# A helical minibinder against a bacterial CARD domain-containing protein

The target, a bacterial CARD domain-containing protein: MSTKTKMETEAMAMATRSNSSDVISLRDALNMEIIINQALIDLLVAKGILTQQELMTKIEEIRKEMPI

The starting binder, 94 residues long: HREEEERRRREFREFIVELNESFTDLNNFLSGAGSGGPLSAEEIRDLLRQLERLIRQLQRLIDNFDLDPEERRMAERLLFSNKALYEFLERKIQ

This is the structural model for those sequences.
């Protein structure tokens, strides 16, 4: 039995028990995306495509452009 | 009200499935790209397509679903990060 299949079964069981939303929580999905986003950033920094400082500066510029 | 509520829940579940697909695709990309050397032009184009999809999904999430403040902050953080990454990578295709 694969570990991946068992993990998916446990996730589905938790989602069914958790509430009427019937899905894995949005918070859990967003946390996973944040982890993958950081892994992508680390890869791109390691390959010399950008620096952490450049990225943070650009993110702040984009944040200031968004309506509040 | 009951029909509309069921439609919204179905839309949310479908959206979460879409996010999970994007997560899986990006994770697969990272597994392949981590072997060293510069990214090829093809790898950069593939990543741009994936980032564009994530940006659309995050914008849709922010615009169309009721998020608590923490969920909204997380989604915005991801949106801004992916937009910035997109711009840096787009310049590399020159």
């Amino acid at each position: 039995m694969s570990t991946k299949t068992k993990m998916e079964t446990e996730a589905m069981a938790m989602a069914t028990r958790s509430n009427s939303s019937d899905v894995i929580s949005l918070r859990d999905a967003l946390n996973m995306e944040i982890i993958i986003n950081q892994a992508l950033i680390d890869l791109l920094v390691a390959k010399g495509i950008l620096t952490q400082q450049e990225l943070m500066t650009k993110i702040e510029e984009i944040r200031k452009e968004m309506p509040i | 009200h009951r029909e509309e509520e069921e439609r919204r829940r179905r839309e949310f579940r479908e959206f979460i499935v879409e996010l999970n697909e994007s997560f899986t695709d990006l994770n697969n990309f990272l597994s392949g790209a981590g072997s060293g050397g510069p990214l090829s032009a093809e790898e950069i184009r593939d990543l741009l397509r994936q980032l564009e999809r994530l940006i659309r999904q995050l914008q849709r999430l922010i615009d169309n679903f009721d998020l608590d403040p923490e969920e909204r902050r997380m989604a915005e953080r991801l949106l801004f990060s992916n937009k910035a990454l997109y711009e840096f990578l787009e310049r590399k295709i020159q």

The site ran along the target's helices, roughly from Leu26 to Met66. Binder helices 1 and 3 supplied most of the contacts, helped by helix 2 and the loops. All structures and binding effects here were computed, and none was measured.

Each design was built on and compared with the template, the best design so far. Residues belong to the binder unless assigned to the target.

## Helix 3 and the target's C-terminal end

With R13F, A33Y, L79V and F88N, computed binding fell sharply. Phe88 had lain against the target's Leu50, Glu54, Leu55 and Lys58, whereas the small, polar Asn88 kept only Leu50. Arg13's salt bridge to the target's Asp22 also vanished, and either loss may have outweighed Tyr33's new packing.

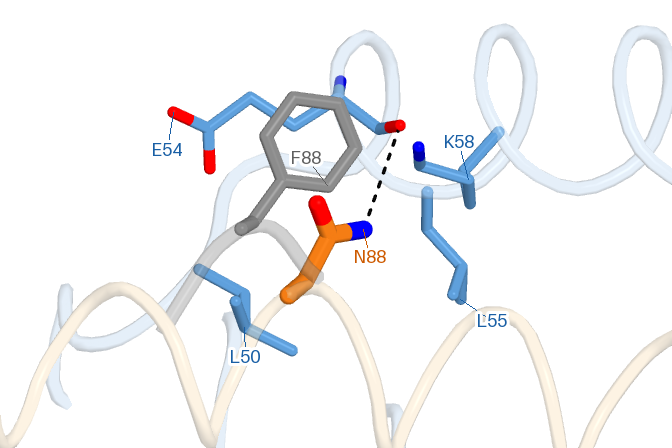
F88N beside the target's Leu50, Glu54, Leu55 and Lys58, with the old side chain gray, the new one orange and target residues blue. Dashes in these pictures mark polar contacts in a single prediction; the text goes by what most predictions agree on, which may be fewer bonds.

L26Y, L51M, F80W and E87Y left the prediction about level, so the template stayed. Tyr26 kept leucine's contacts, Trp80 still met the target's Ile62 and Arg63, and Tyr87 lay against the target's Lys58 without the former salt bridge. Larger rings seemed to be tolerated here.

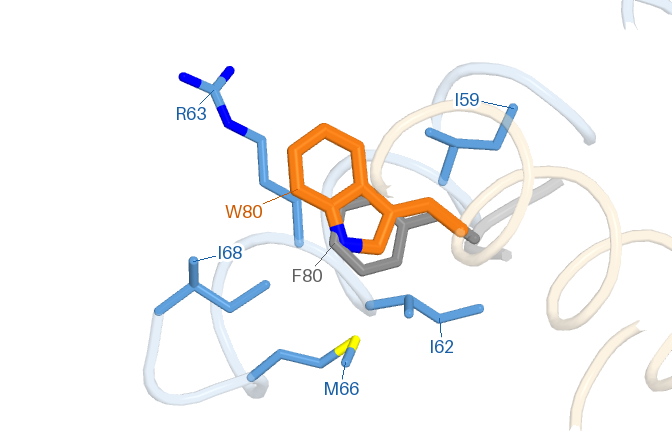
F80W beside the target's Ile62, Arg63 and Met66.

## Helix 1 over the target's Ile36 and Leu40

The calculation strongly disfavored L30F, F80G, A84Q and K92L, and gave no reliable complex. Leu30 had rested on the target's Ala39, Leu40 and Leu43, where a ring might be crowded, while glycine removed the side chain that covered the target's Ile62, Arg63 and Met66.

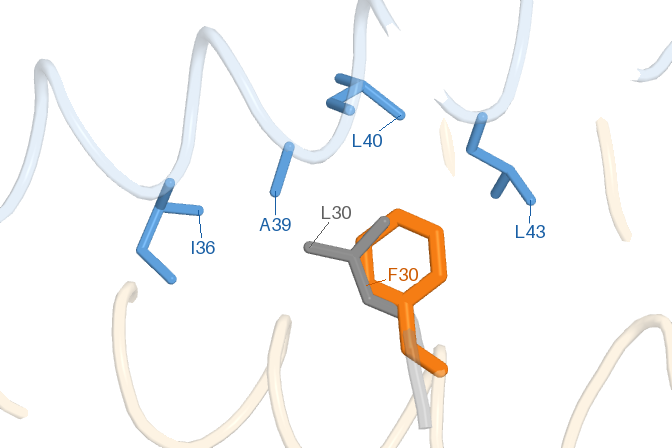
L30F laid onto the template's pose, near the target's Ala39, Leu40 and Leu43.

L26V with A84Y also came out far behind in the prediction, again without a trustworthy pose. Valine may fall short of the target's Ile36 and Leu40, which Leu26 had reached, and tyrosine may not fit where Ala84 met the target's Lys58.

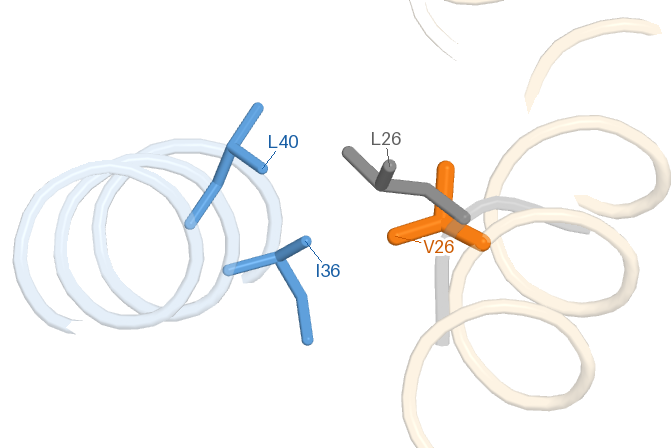
L26V laid onto the template's pose, near the target's Ile36 and Leu40.

## Position 88 and the target's Leu50 patch

N20K and F88L strengthened the modelled interaction, and this design became the template. Neither residue at position 20 held a steady contact, while Leu88 kept all of phenylalanine's partners. Leucine may fit this greasy patch more comfortably, though the two changes were not separated.

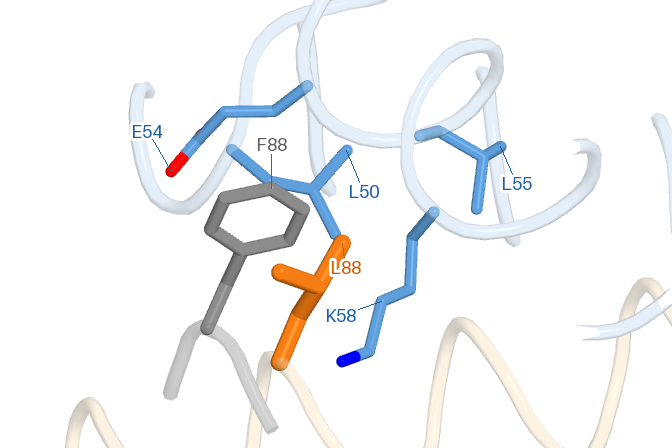
F88L against the target's Leu50, Glu54, Leu55 and Lys58.

Computed binding went down with K20Q, L67Y, L79E and L88A. Ala88 no longer reached the target's Glu54 or Leu55, and Glu79 gave up leucine's contact with the target's Met66. New packing by Gln20 and Tyr67 apparently did not compensate.

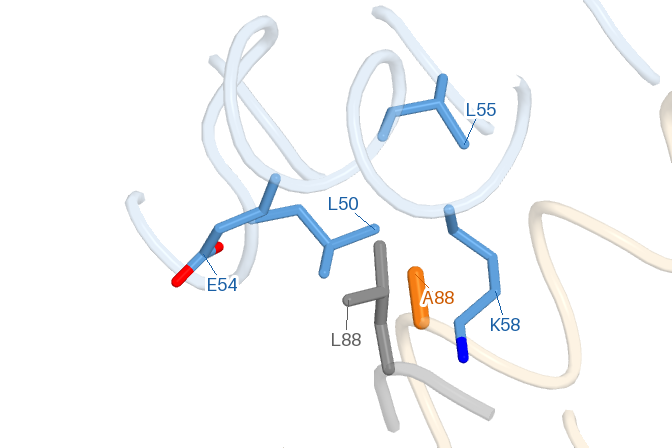
L88A beside the target's Leu50, Glu54, Leu55 and Lys58.

The design with R13Y, L47V, A75L and L88R was predicted to bind far more weakly, and its placement was uncertain. Arginine would bring a positive charge among the target's Leu50, Leu55 and Lys58, and valine would shorten the side chain that had reached the target's Leu40 and Leu44.

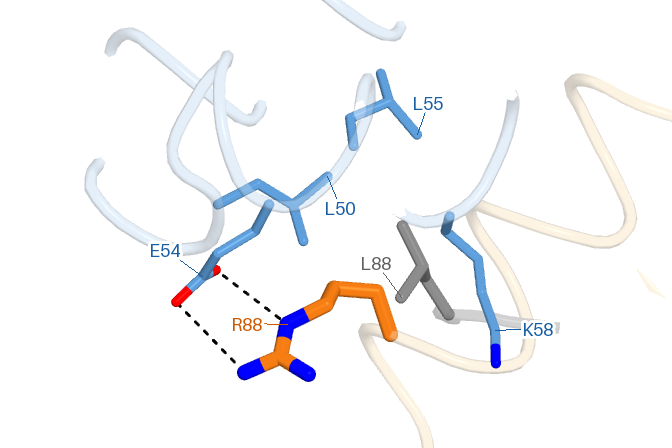
L88R near the target's Leu50, Glu54, Leu55 and Lys58.

## Around position 80 and the target's Met66

L30T, F80Y, N82F and K83A came out ahead in the prediction and were all carried into a new template. Tyr80 kept the ring's packing, also met the target's Ile62, and hydrogen-bonded to the backbone of the target's Met66, as phenylalanine's side chain cannot. Phe82 replaced a hydrogen bond to the target's Asn37 with packing, while Thr30 and Ala83 each kept part of their predecessors' contacts. The hydroxyl is an attractive explanation, but any of these changes could have contributed.

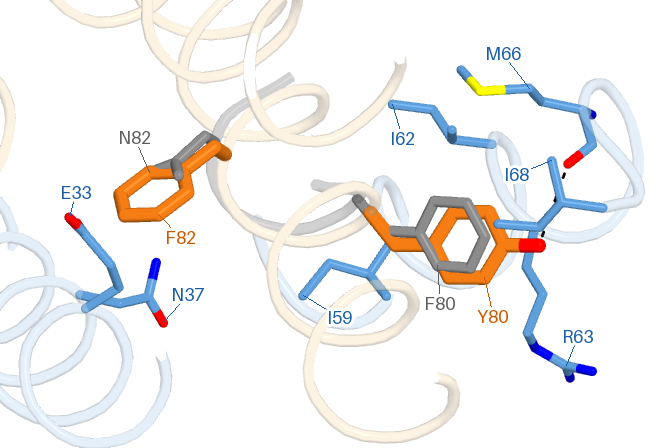
F80Y and N82F with the target's Asn37, Ile62, Arg63, Met66 and Ile68.

G34A and L79F made little difference to computed binding and were not kept. Ala34, like glycine, only grazed the target's Leu43, and position 79 exchanged the target's Met66 for Ile68, apparently an even trade.

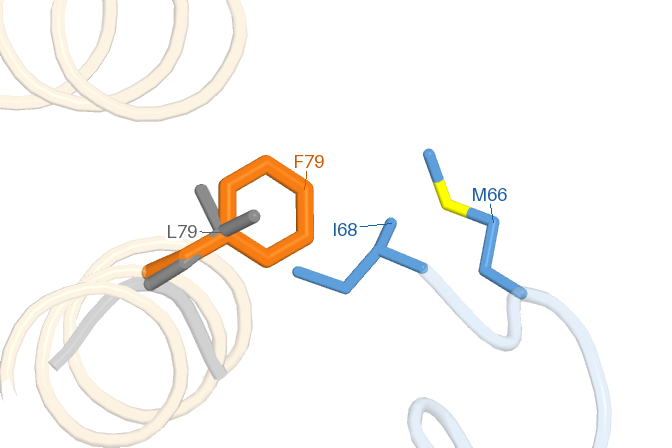
L79F near the target's Met66 and Ile68.

The modelled interaction weakened with I16W, K20Y, G34F and Y80I. Ile80 still packed well but lost the backbone hydrogen bond and the target's Ile68. The new rings on helix 1 all found partners, yet Phe23 left the target's Met32 and Ile36, suggesting that the helix had shifted.

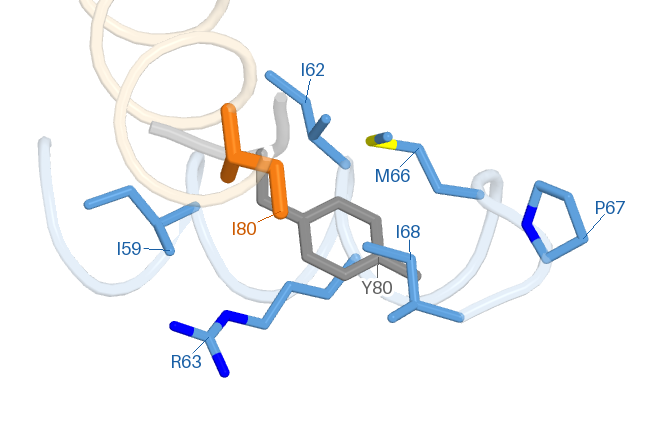
Y80I among the target's Ile59, Ile62, Arg63, Met66 and Ile68.

F12Y, L39E, Y80D and E87D were heavily disfavored by the calculation. Asp80 formed a salt bridge with the target's Arg63 but gave up the ring's broad packing. Glu39 lost leucine's hold on the target's Lys47 and Ile49, and Tyr12 scarcely reached the target's Leu26. Charge pairing seemed a poor substitute for covering nonpolar surface.

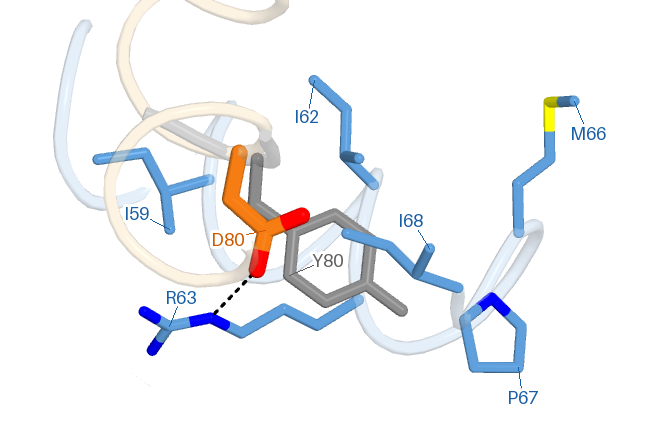
Y80D beside the target's Ile62, Arg63 and Met66.

## The target's stretch from Ile24 to Asn37

M74G and E76Q lowered computed binding. Met74 had spanned the target's Arg27, Leu30, Asn31 and Ile34, whereas glycine held none of them and generally destabilizes a helix. This probably outweighed Gln76's new hydrogen bond to the backbone of the target's Ile68.

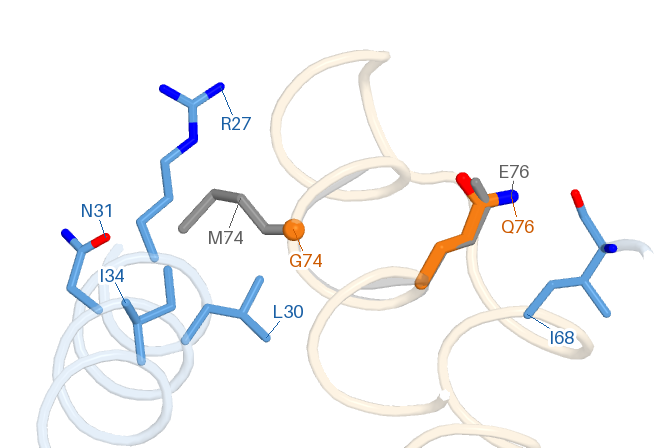
M74G and E76Q with the target's Arg27, Leu30, Asn31, Ile34 and Ile68.

With I16D, A33Y, G37Y and L79M, the binder was predicted to bind more weakly. Ile16 had packed against the target's Ile24 and Leu26, but the charged Asp16 merely brushed Leu26. Tyr33 met the target's Leu43 while losing alanine's backbone hydrogen bond to the target's Lys47; Tyr37 kept its own.

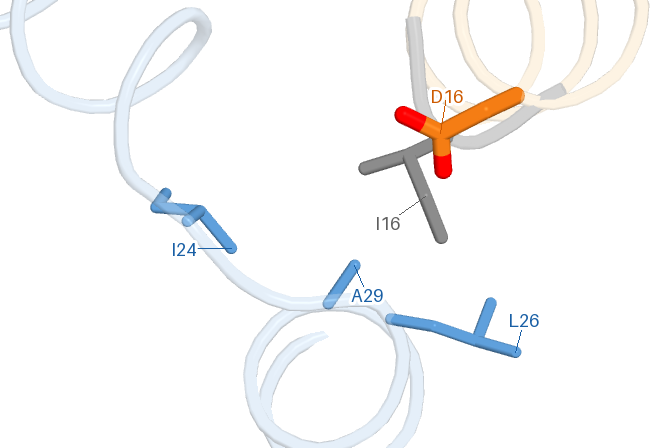
I16D near the target's Ile24 and Leu26.

L47V, E71D, A84K and E87A fell far behind in the prediction, with no convincing pose. Glu71 had lain across the target's Leu26, Arg27 and Leu30, forming a salt bridge with Arg27, and aspartate may be too short to do both. Lys84 would also put bulk and like charge beside the target's Lys58.

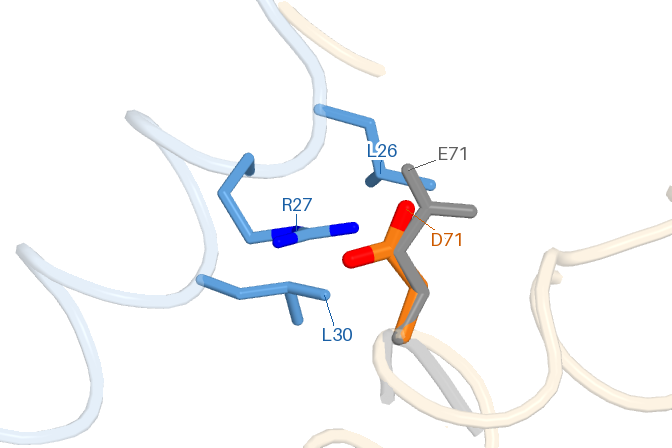
E71D laid onto the template's pose, near the target's Leu26, Arg27 and Leu30.

Computed binding dropped steeply with I16T, K20R, L78R and A84P. Arg78 gained hydrogen bonds to the target's Leu30 backbone and Asn31, but Met74 lost its grip on the target's Asn31 and Ile34, and Thr16 left the target's Ile24 and Leu26. Pro84 kept alanine's contacts, though it probably strained helix 3.

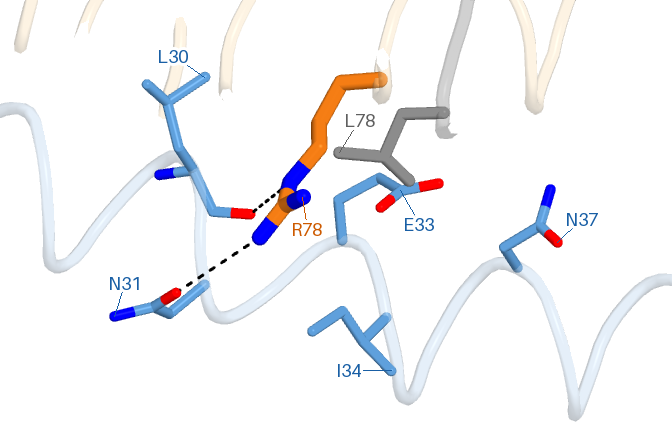
L78R beside the target's Leu30, Asn31, Glu33, Ile34 and Asn37.

The calculation disfavored E71Q with S81L. Neutral Gln71 lost the salt bridge to the target's Arg27 and touched its surroundings only lightly. Leu81 packed on the target's Asn37, Ile41 and Leu55 but could not make serine's hydrogen bond to Asn37. Either polar link may have mattered.

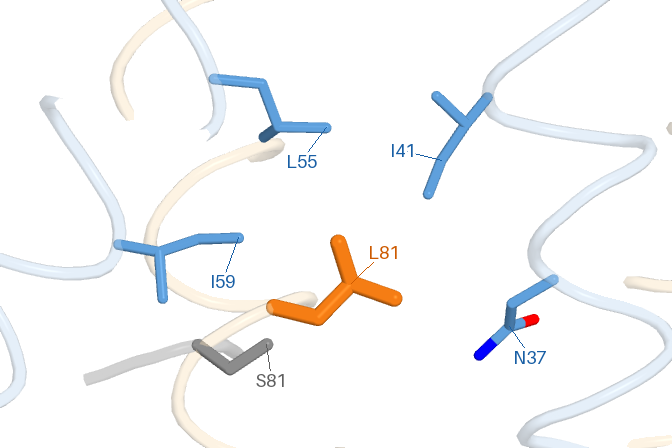
S81L among the target's Asn37, Ile41 and Leu55.

## Contacts across the three helices

N27Q and F29L gave a weaker modelled interaction. Gln27 kept the target's Ile36 and added Glu8, while position 29 lost only a glancing touch on the target's Leu43. These local contacts do not explain the result.

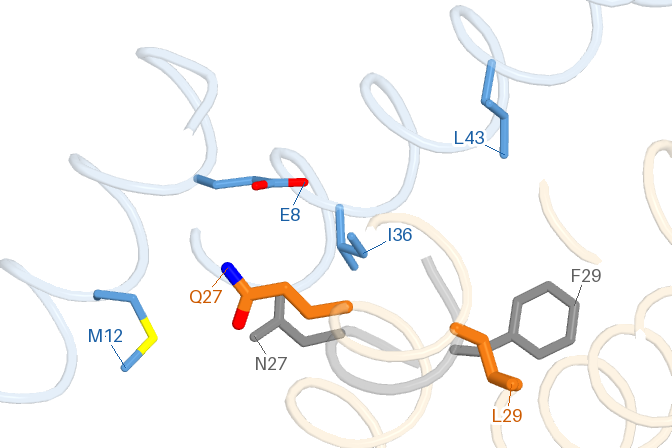
N27Q and F29L with the target's Glu8, Ile36 and Leu43.

I16S and L47F were predicted to bind much more weakly. Ser16 exchanged packing on the target's Leu26 for a hydrogen bond to its backbone. Phe47 still met the target's Leu40, but Leu85 lost that residue and Leu88 lost the target's Leu50, so the larger ring may have displaced helix 3.

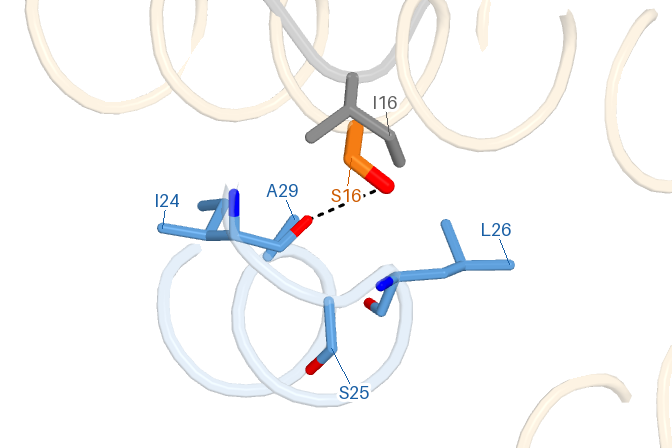
I16S beside the target's Ile24 and Leu26.

E21R and E87A left computed binding essentially unchanged and were not adopted. Position 21 had no steady contact either way, and Ala87 lost the salt bridge to the target's Lys58. That bridge therefore looked dispensable, and the earlier drop involving E87A probably came from the accompanying changes.

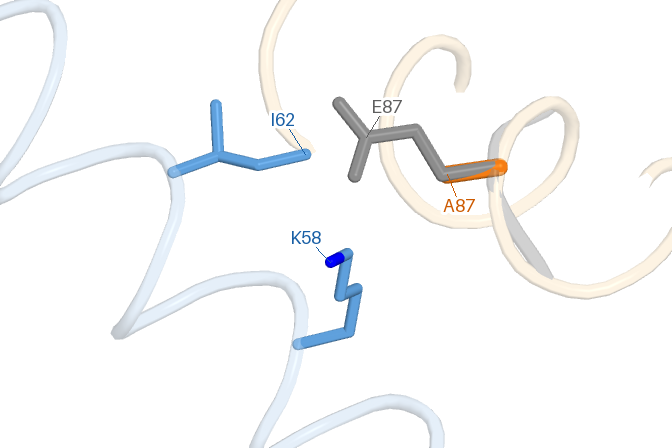
E87A near the target's Lys58 and Ile62.

## The whole interface

The best design carried N20K, L30T, F80Y, N82F, K83A and F88L. It came out far ahead of the start in the prediction, with a confidently modelled interface.

Its sequence: HREEEERRRREFREFIVELKESFTDLNNFTSGAGSGGPLSAEEIRDLLRQLERLIRQLQRLIDNFDLDPEERRMAERLLYSFAALYELLERKIQ

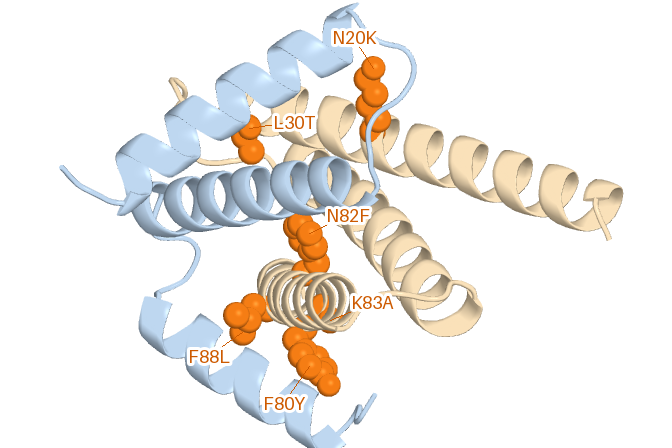
The final complex, with the target pale blue, the binder pale orange and side chains that differ from the start as orange spheres.

Because changes came in groups, preferences at single positions remain inferences. The predictions favored broad nonpolar coverage: Ile16 on the target's Ile24 and Leu26, Met74 and Leu78 around the target's Ile34, Leu47 on the target's Leu40, and a sizeable hydrophobic residue at 88, with leucine in the best design. Position 80 suited an aromatic ring, with tyrosine also able to bond to the target's Met66 backbone. Among polar links, the predictions favored keeping Glu71 with the target's Arg27 and Ser81 with the target's Asn37, while Glu87 appeared optional.

They argued against small or charged residues at 16, 80 and 88, and against glycine at 74. Every design that replaced Leu47 or Ala84 fell far behind in the prediction, so both are best left alone.